# Tuning an antibody Fv against a viral TIR domain

The target is a TIR domain-containing protein from a viral metagenome, possibly just one domain of it: MLWVNNNLLKYQKFRDIFRETFDGTFLDLSKVSPSQLANEVDSIINHHTNCCVFLGYLEPGWMLESSHQTRIRKLFRKFPVAITTHFIESLPFSWKNEIDTFYTDAPLNKNGKANSVNNGSSIQE

The starting binder is an antibody Fv with heavy and light variable domains: VH: EVQLVESGGGLVQPGGSLRLSCAASGFTVSDYAMHWVRKAPGKGLEWVARIYTDAGIIRYADSVKGRFTISADTSKNTAYLQMNSLRAEDTAVYYCSREDFFVAMTLEYWGQGTLVTVSS VL: DIQMTQSPSSLSASVGDRVTITCRASQDIYNELAWYQEKPGKAPKLLIYSADNLQSGVPSRFSGSRSGTDFTLTISSLQPEDFATYYCQQSASTVVTFGQGTKVEIK

Folding the sequences together gives this model.
């Protein structure tokens, strides 16, 4: 399950709604350094069973590495995952049909609320 | 500069009511989660309530549910704690705090506190 | 609710000592732990967030660490202004809980 936000002004709102939606342990990786993030994601995949994962803002450059893309995909196939990014187009094309909730300020979401453009999910409220 | 100023504390009898105010400056109160935390004499910190107006989220500690109501008035840039059916164990210094924007449930800024005494 | 068990409840130390305070969570909270300092007559002050991140303006003698559900606050060289009560706080659930506090007193 993957939630995406591209509205930095609503970062806290997106985080809080995500956190309130899922009952598992809330894992906040937003302060994990980019150099350690891949190892931390691997640790969560291998050692956690009931969690939701907030990655915070993901740098587009970090997301360009295919090994990082593979890790994040494994993560959101196992657990609920939330990310914030400036540009939905910075996400791998293969993920666009796997986004369960989309929170955006793009024309399809003019009021700062996320609505799915491809998969029928939205961030409530 | 972020500042939080609590007021409205005082002496009240058991079963009474009191309303605390947290006047905020340097930010808009509806944009951040606001908390009340208390410290009873001889005891540690106890979280009381949280409001995040922009997300429509309100939460309470079990010890105060049904008796206390947290609210905010954006026009006055003030958060409130309405305390009803007060008990002796509600005697404490009450702090308001602003949550960090990026790290959830982390209490970055605190006011000076206001004393509530519940005594016969 | 998630229970936070702090130890010791108090300690005596001298200026220059290395001080270690521990906090144990009743369940897995990952890195969702903060440390606060409280001095008499003053509001609590945030020291550490997300288990091991130092808050801006906090001296580098303070540090935090995590091992499973065990969390540690360390003061590498105790200063006169560090005599205070310290609290851990979990941020992993929608309900916030604090440890009972550790009072650091002059020996």
């Amino acid at each position: 399950m993957l939630w995406v936000n591209n509205n930095l002004l609503k970062y806290q709102k997106f985080r809080d709604i995500f956190r309130e939606t899922f009952d598992g342990t809330f894992l906040d990786l937003s302060k994990v350094s980019p150099s350690q993030l891949a190892n931390e994601v691997d640790s969560i995949i291998n050692h956690h069973t009931n969690c939701c994962v907030f990655l915070g803002y993901l740098e587009p450059g970090w997301m360009l590495e295919s090994s990082h893309q593979t890790r994040i995909r494994k993560l959101f196939r196992k657990f609920p995952v939330a990310i914030t990014t400036h540009f939905i187009e910075s996400l791998p094309f293969s993920w666009k049909n796997e986004i369960d909730t989309f929170y955006t300020d793009a024309p399809l979401n003019k009021n700062g609320k996320a609505n799915s453009v491809n998969n029928g999910s939205s961030i409530q409220e | 500069e972020v500042q939080l100023v609590e007021s409205g504390g005082g002496l009240v009898q058991p079963g009474g009511s009191l309303r605390l105010s947290c006047a905020a400056s340097g930010f808009t109160v509806s944009d951040y989660a606001m908390h009340w935390v208390r410290k009873a004499p001889g005891k540690g910190l106890e979280w009381v309530a949280r409001i995040y107006t922009d997300a429509g989220i309100i939460r309470y500690a079990d010890s105060v549910k049904g008796r206390f109501t947290i609210s905010a008035d954006t026009s006055k840039n003030t958060a409130y704690l309405q305390m009803n059916s007060l008990r002796a164990e509600d005697t404490a210094v009450y702090y308001c705090s602003r949550e960090d924007f990026f790290v959830a449930m982390t209490l970055e800024y605190w006011g000076q506190g206001t004393l509530v005494t519940v005594s016969s | 609710d998630i229970q936070m068990t702090q130890s010791p409840s108090s300690l005596s130390a001298s200026v220059g000592d290395r001080v270690t305070i521990t906090c144990r969570a009743s369940q897995d909270i990952y890195n969702e732990l903060a440390w606060y300092q409280e001095k008499p007559g003053k509001a609590p002050k945030l020291l550490i967030y997300s288990a091991d991140n130092l808050q801006s303006g906090v001296p580098s003698r303070f540090s935090g660490s995590r091992s499973g559900t065990d969390f540690t606050l360390t003061i590498s060289s105790l200063q006169p202004e560090d005599f205070a009560t310290y609290y851990c706080q979990q941020s992993a659930s929608t309900v916030v809980t604090f440890g009972q506090g550790t009072k650091v007193e002059i020996k």

The site centres on a target helix bearing Gln12, Arg15, Asp16, Arg19 and Glu20, and extends to a strand running from Thr25 to Asp28. Binder residues are labelled heavy or light and numbered sequentially along each chain; all others belong to the target.

Every structure and binding outcome here comes from computation, with nothing measured. Each trial edits the reference, the best design so far.

## CDR-H2 and CDR-L3

Trial 1. Heavy Tyr52 rests against Gln12, Lys13 and Asp16, and hydrogen bonds to the Lys13 backbone. How does heavy p.Tyr52His look for binding?

Result: Promising; predicted binding improves, and this becomes the reference. Histidine keeps the same neighbours but hydrogen bonds to Asp16 instead, while the heavy Asp100 backbone gains a bond to Gln12. The shorter ring probably suits the nearby carboxylate better.

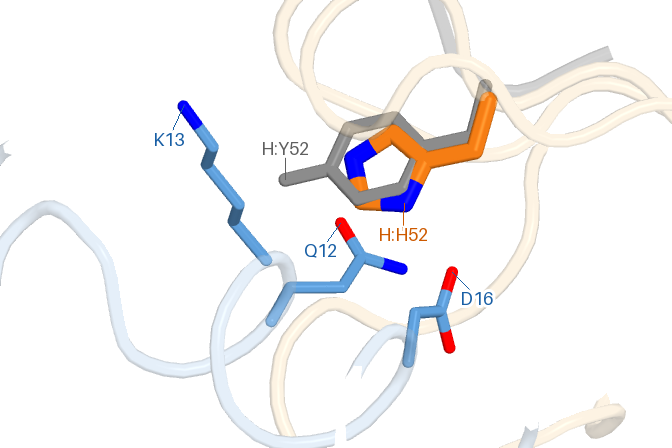
Heavy p.Tyr52His beside Gln12, Lys13 and Asp16, with the old side chain gray, the new one orange and target residues blue. Only one of the repeated predictions is pictured each time, with dashes for its possible hydrogen bonds; the text counts only contacts that most of the models share.

Trial 2. Light Ser91 hydrogen bonds to Arg19 through its backbone. How would you characterise the outcome of light p.Ser91Gly?

Result: Improved binding is predicted, and the edit stays. The backbone bond persists, so the contacts leave the gain unexplained. Glycine may let the loop settle more comfortably.

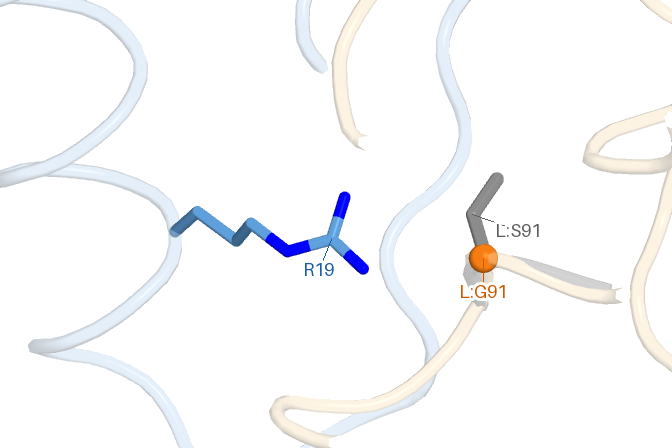
Light p.Ser91Gly with target Arg19.

Trial 3. Light Thr94 only grazes Arg19 and Glu20. Could light p.Thr94Arg weaken the interaction?

Result: Unlikely; the prediction is stronger binding, so the edit carries forward. Arginine lies against Glu20, hydrogen bonds to its backbone and forms salt bridges with Glu20 and Asp23. Its length and positive charge appear to match this acidic patch.

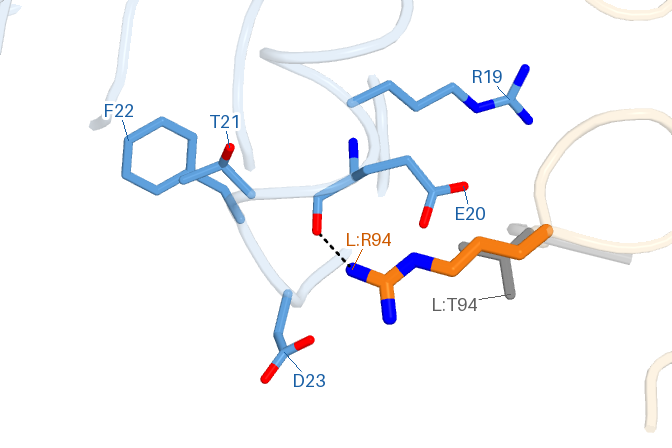
Light p.Thr94Arg with the target stretch from Arg19 to Asp23.

Trial 4. Heavy Gly56 and Ile58 make backbone-to-backbone hydrogen bonds with Ile123, in the target's tail. Does heavy p.Gly56Leu + p.Ile58Leu show enhanced affinity over the reference?

Result: No, predicted affinity is greatly diminished, and the pair is dropped. Neither leucine keeps a steady target contact. Replacing glycine may distort the loop, but the edits are not tested separately.

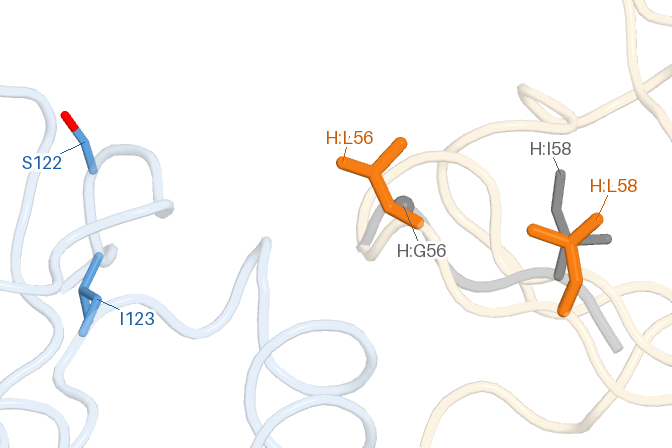
Heavy p.Gly56Leu + p.Ile58Leu with target Ser122 and Ile123.

## CDR-H3 and the surrounding loops

Trial 5. Heavy Val103 brushes Arg15 and Lys31. Is heavy p.Val103Ala a tighter or a looser binder than the reference?

Result: Neither; modelled affinity roughly matches the reference, which stands. Alanine just reaches Arg15, and light Glu32 gains a salt bridge with Arg19. The valine seems to contribute little.

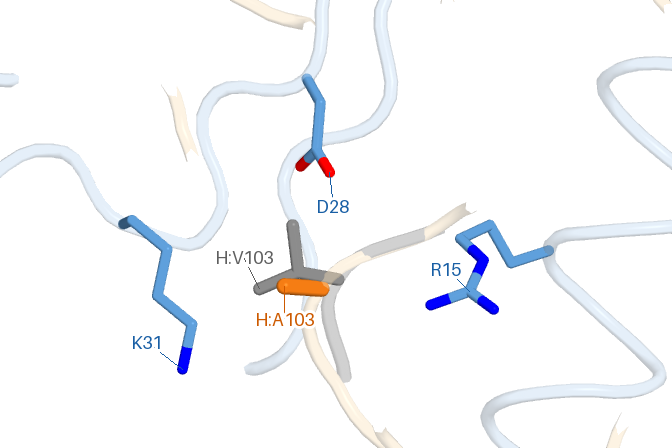
Heavy p.Val103Ala near Arg15, Asp28 and Lys31.

Trial 6. Light Gly91 bonds to Arg19 through its backbone, while light Val95 has no lasting target contact. How does light p.Gly91Ser + p.Val95Leu look for binding?

Result: Poor; predicted binding deteriorates, and neither edit is kept. Contacts at both positions are unchanged and offer no explanation. The loss agrees with the glycine preference in trial 2, though the leucine may also contribute.

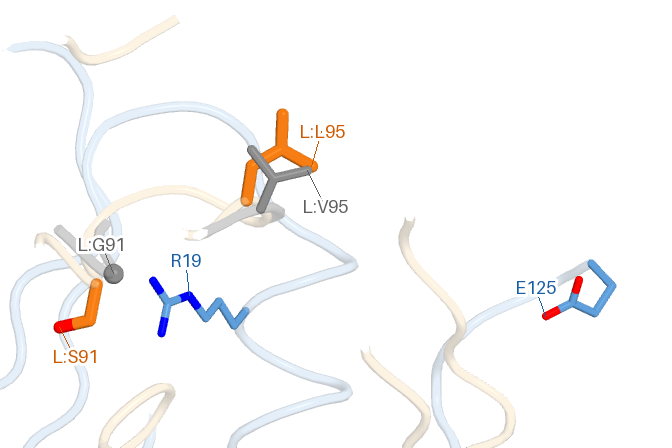
Light p.Gly91Ser + p.Val95Leu with target Arg19 and Glu125.

Trial 7. Heavy Tyr32, in CDR-H1, makes glancing contact with Gln12. How would you describe the outcome of heavy p.Tyr32Pro?

Result: Impaired binding is predicted, so tyrosine stays. Proline and heavy Asp31 both settle against Gln12, but heavy Glu99 loses its hydrogen bond there. Proline's rigid backbone, or the missing aromatic ring, may unsettle the neighbouring loops.

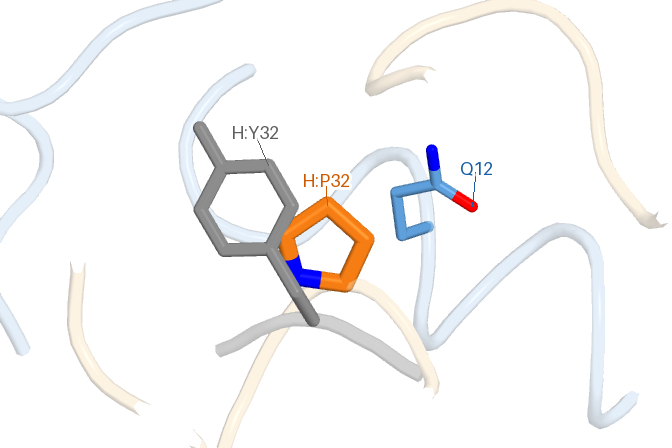
Heavy p.Tyr32Pro with target Gln12.

Trial 8. Heavy Val103 still sits at the fringe of Arg15 and Lys31. Could heavy p.Val103Ser weaken the interaction?

Result: Unlikely; computed binding stays similar, and the reference holds. Serine touches the same residues just as lightly. Together with trial 5, this suggests the position accepts small side chains, polar or not.

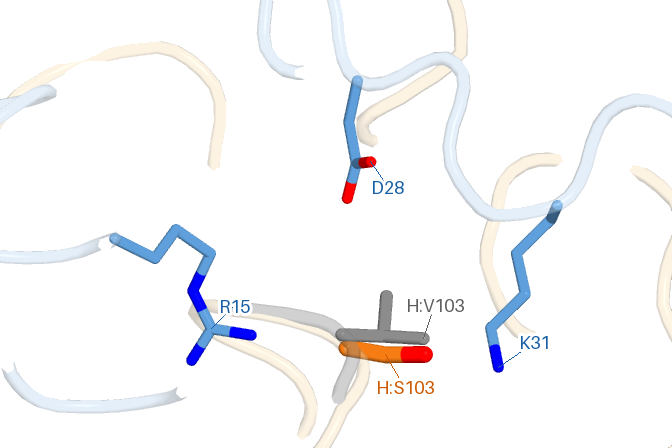
Heavy p.Val103Ser near Arg15, Asp28 and Lys31.

Trial 9. Heavy Glu99 hydrogen bonds to Gln12 and pairs with Arg15, but lies near the like-charged Asp16. Heavy Phe101 leans on Tyr11 and Gln12, its backbone bonding to Arg15. Does heavy p.Glu99Asp + p.Phe101Glu enhance affinity?

Result: No, predicted affinity is comparable, and the pair is left out. Heavy Asp99 keeps both charge interactions but loses the Gln12 bond. Heavy Glu101 gives up the aromatic packing, with its backbone now bonding to Gln12 as well as Arg15. Heavy Arg50 switches its salt bridge from Asp16 to Glu20. Gains and losses may cancel.

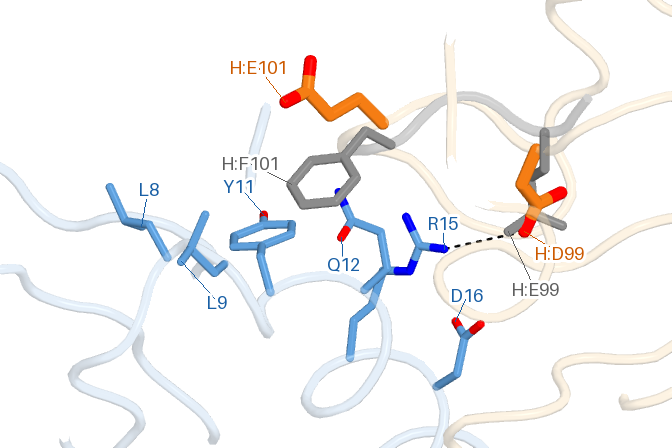
Heavy p.Glu99Asp + p.Phe101Glu with target residues including Tyr11, Gln12, Arg15 and Asp16.

## Charged and polar contacts along the helix

Trial 10. Heavy Arg50 forms a salt bridge with Asp16, close to the like-charged Arg15. Does heavy p.Arg50Gly give a tighter or a looser binder?

Result: Far looser in the prediction, so arginine remains. Glycine makes no steady target contact, and heavy Glu99 loses its bond to Gln12. Losing the bridge and the side chain's bulk apparently outweighs any relief from repulsion.

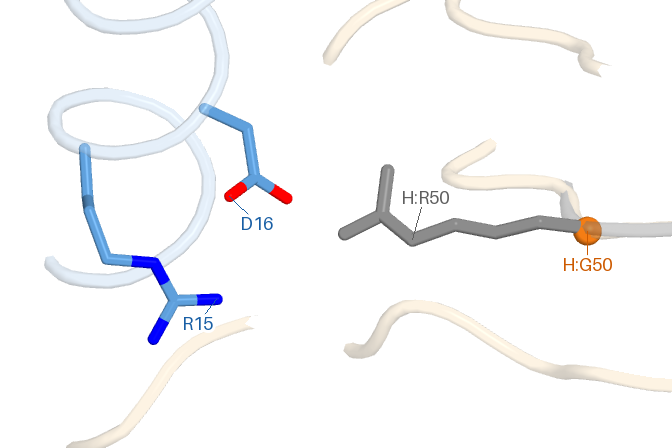
Heavy p.Arg50Gly with target Arg15 and Asp16.

Trial 11. Heavy Asp100 hydrogen bonds to Gln12 through its backbone. How does heavy p.Asp100Leu look for binding?

Result: Promising; modelled binding improves, giving a new reference. Leucine only skims Gln12 and Arg15, but heavy Asp31 and Tyr32 engage Gln12, and heavy Phe102 reaches Lys31. Heavy Glu99 loses its links to Gln12 and Arg15, while heavy Arg50 no longer crowds Arg15. The benefit is probably indirect, arising from rearranged loops.

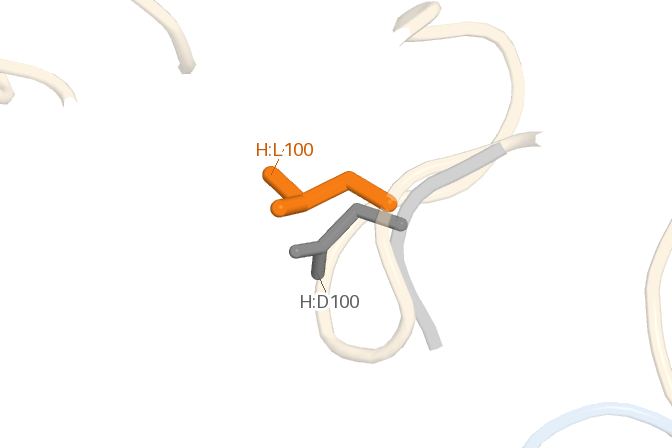
Heavy p.Asp100Leu, with no target residue near enough to be drawn.

Trial 12. Heavy Arg59 forms a salt bridge with Glu20. How would you characterise the outcome of heavy p.Arg59Leu?

Result: Severely impaired binding is predicted, and the edit is discarded. Leucine finds no steady partner, and light Arg94 loses a hydrogen bond to the Phe22 backbone. This acidic patch seems to need a positive charge from each chain.

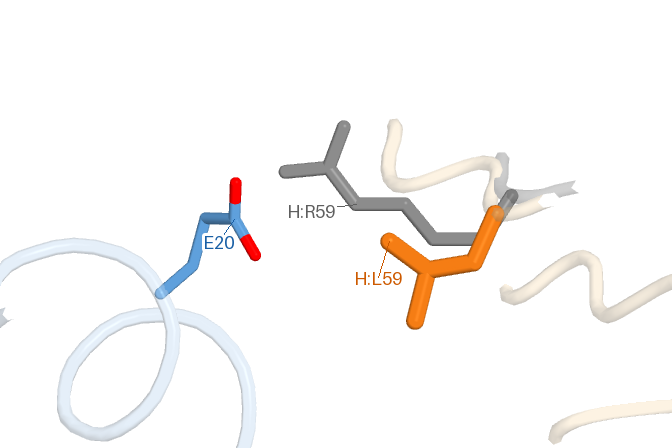
Heavy p.Arg59Leu with target Glu20.

## Centre and edges of the site

Trial 13. Light Asp28, in CDR-L1, lies in faint contact with Thr25 and His48. Could light p.Asp28Gln weaken the interaction?

Result: Yes, the prediction is much weaker binding, so aspartate stays. Glutamine holds no steady contact, and heavy Asp31 loses its backbone bond to Gln12. Such small changes hardly explain the size of the drop; aspartate's charge or its influence on loop shape may matter.

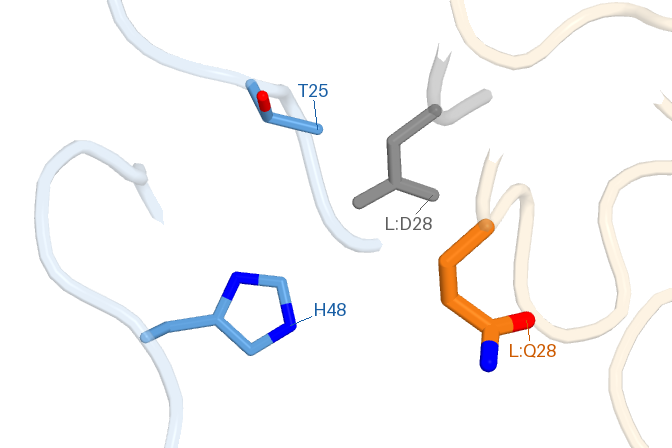
Light p.Asp28Gln with target Thr25 and His48.

Trial 14. Heavy His52 nestles against Gln12, Lys13 and Asp16, hydrogen bonding to Asp16. Does heavy p.His52Tyr show enhanced affinity?

Result: No, computed affinity is diminished, and histidine is retained. Tyrosine trades the Asp16 bond for its original one to the Lys13 backbone, and heavy Met105 leaves Arg19. This mirrors trial 1, supporting Asp16 as the better partner.

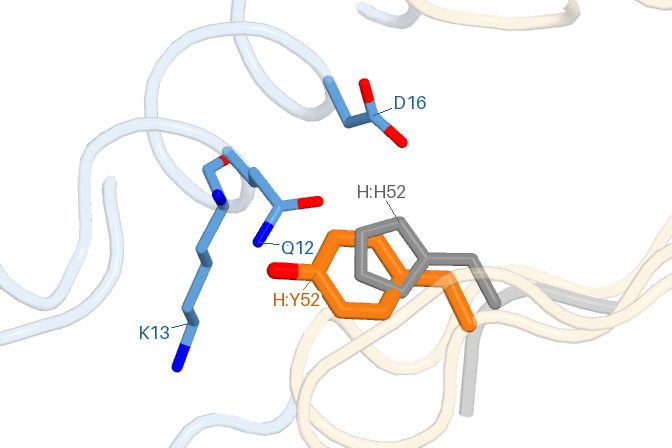
Heavy p.His52Tyr with Gln12, Lys13 and Asp16.

Trial 15. Heavy Val103 grazes Arg15, Asp28 and Lys31, while the light Ala92 backbone bonds to Arg19. Is heavy p.Val103Ala + light p.Ala92Gly tighter or looser than the reference?

Result: Tighter, by prediction, and both edits are kept. Heavy Ala103 brushes Arg15 and Asp28, and light Gly92 loses the bond, only skimming Arg19. These contacts do not explain the gain. The alanine edit was neutral on an earlier reference, which hints at a benefit from glycine's flexibility, but that edit is never tested alone.

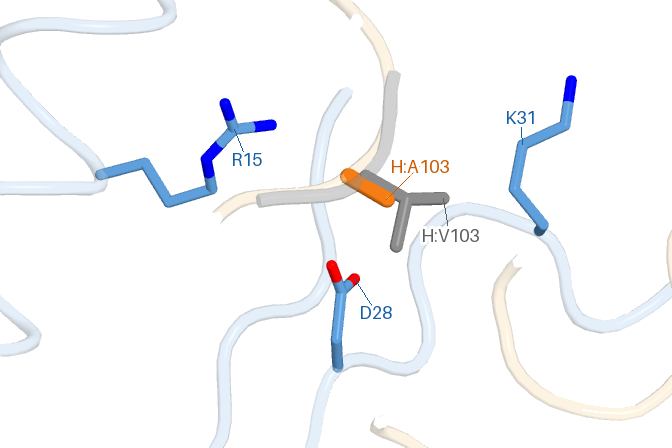
Heavy p.Val103Ala near Arg15, Asp28 and Lys31.

## What the target wants

The best design overall combines heavy p.Tyr52His + p.Asp100Leu + p.Val103Ala with light p.Ser91Gly + p.Ala92Gly + p.Thr94Arg. It is predicted to bind far better than the start, with a confidently modelled interface.

Its sequence is: VH: EVQLVESGGGLVQPGGSLRLSCAASGFTVSDYAMHWVRKAPGKGLEWVARIHTDAGIIRYADSVKGRFTISADTSKNTAYLQMNSLRAEDTAVYYCSRELFFAAMTLEYWGQGTLVTVSS VL: DIQMTQSPSSLSASVGDRVTITCRASQDIYNELAWYQEKPGKAPKLLIYSADNLQSGVPSRFSGSRSGTDFTLTISSLQPEDFATYYCQQGGSRVVTFGQGTKVEIK

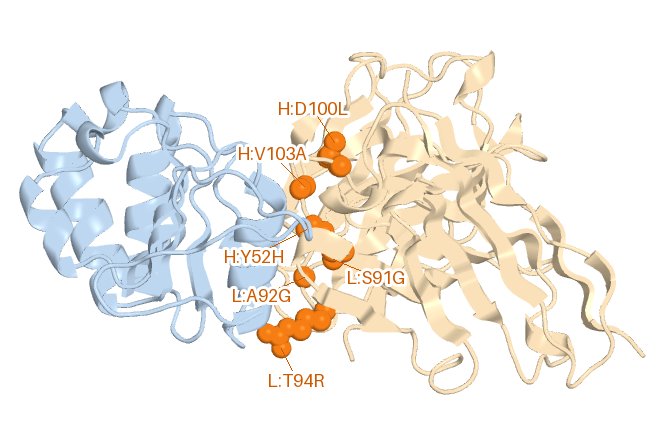
The final complex, with the target pale blue, the binder pale orange and side chains that differ from the start as orange spheres.

Above all, the predictions favor long, positive side chains facing the target's acidic residues: heavy Arg50 at Asp16, heavy Arg59 at Glu20, and light Arg94 at Glu20 and Asp23. They also prefer heavy His52, which hydrogen bonds to Asp16, over tyrosine.

Near Arg19, they favor glycine at light 91, and possibly at light 92. In CDR-H3, leucine outperforms aspartate at heavy 100, while heavy 103 tolerates valine, alanine or serine. Heavy Phe101 and Phe102 and light Tyr30 supply aromatic packing in the final model, though none is tested alone.

The predictions argue against removing heavy Arg50 or Arg59, placing leucines at heavy 56 and 58 together, and putting proline at heavy 32. They also discourage glutamine in place of light Asp28, however peripheral that position looks.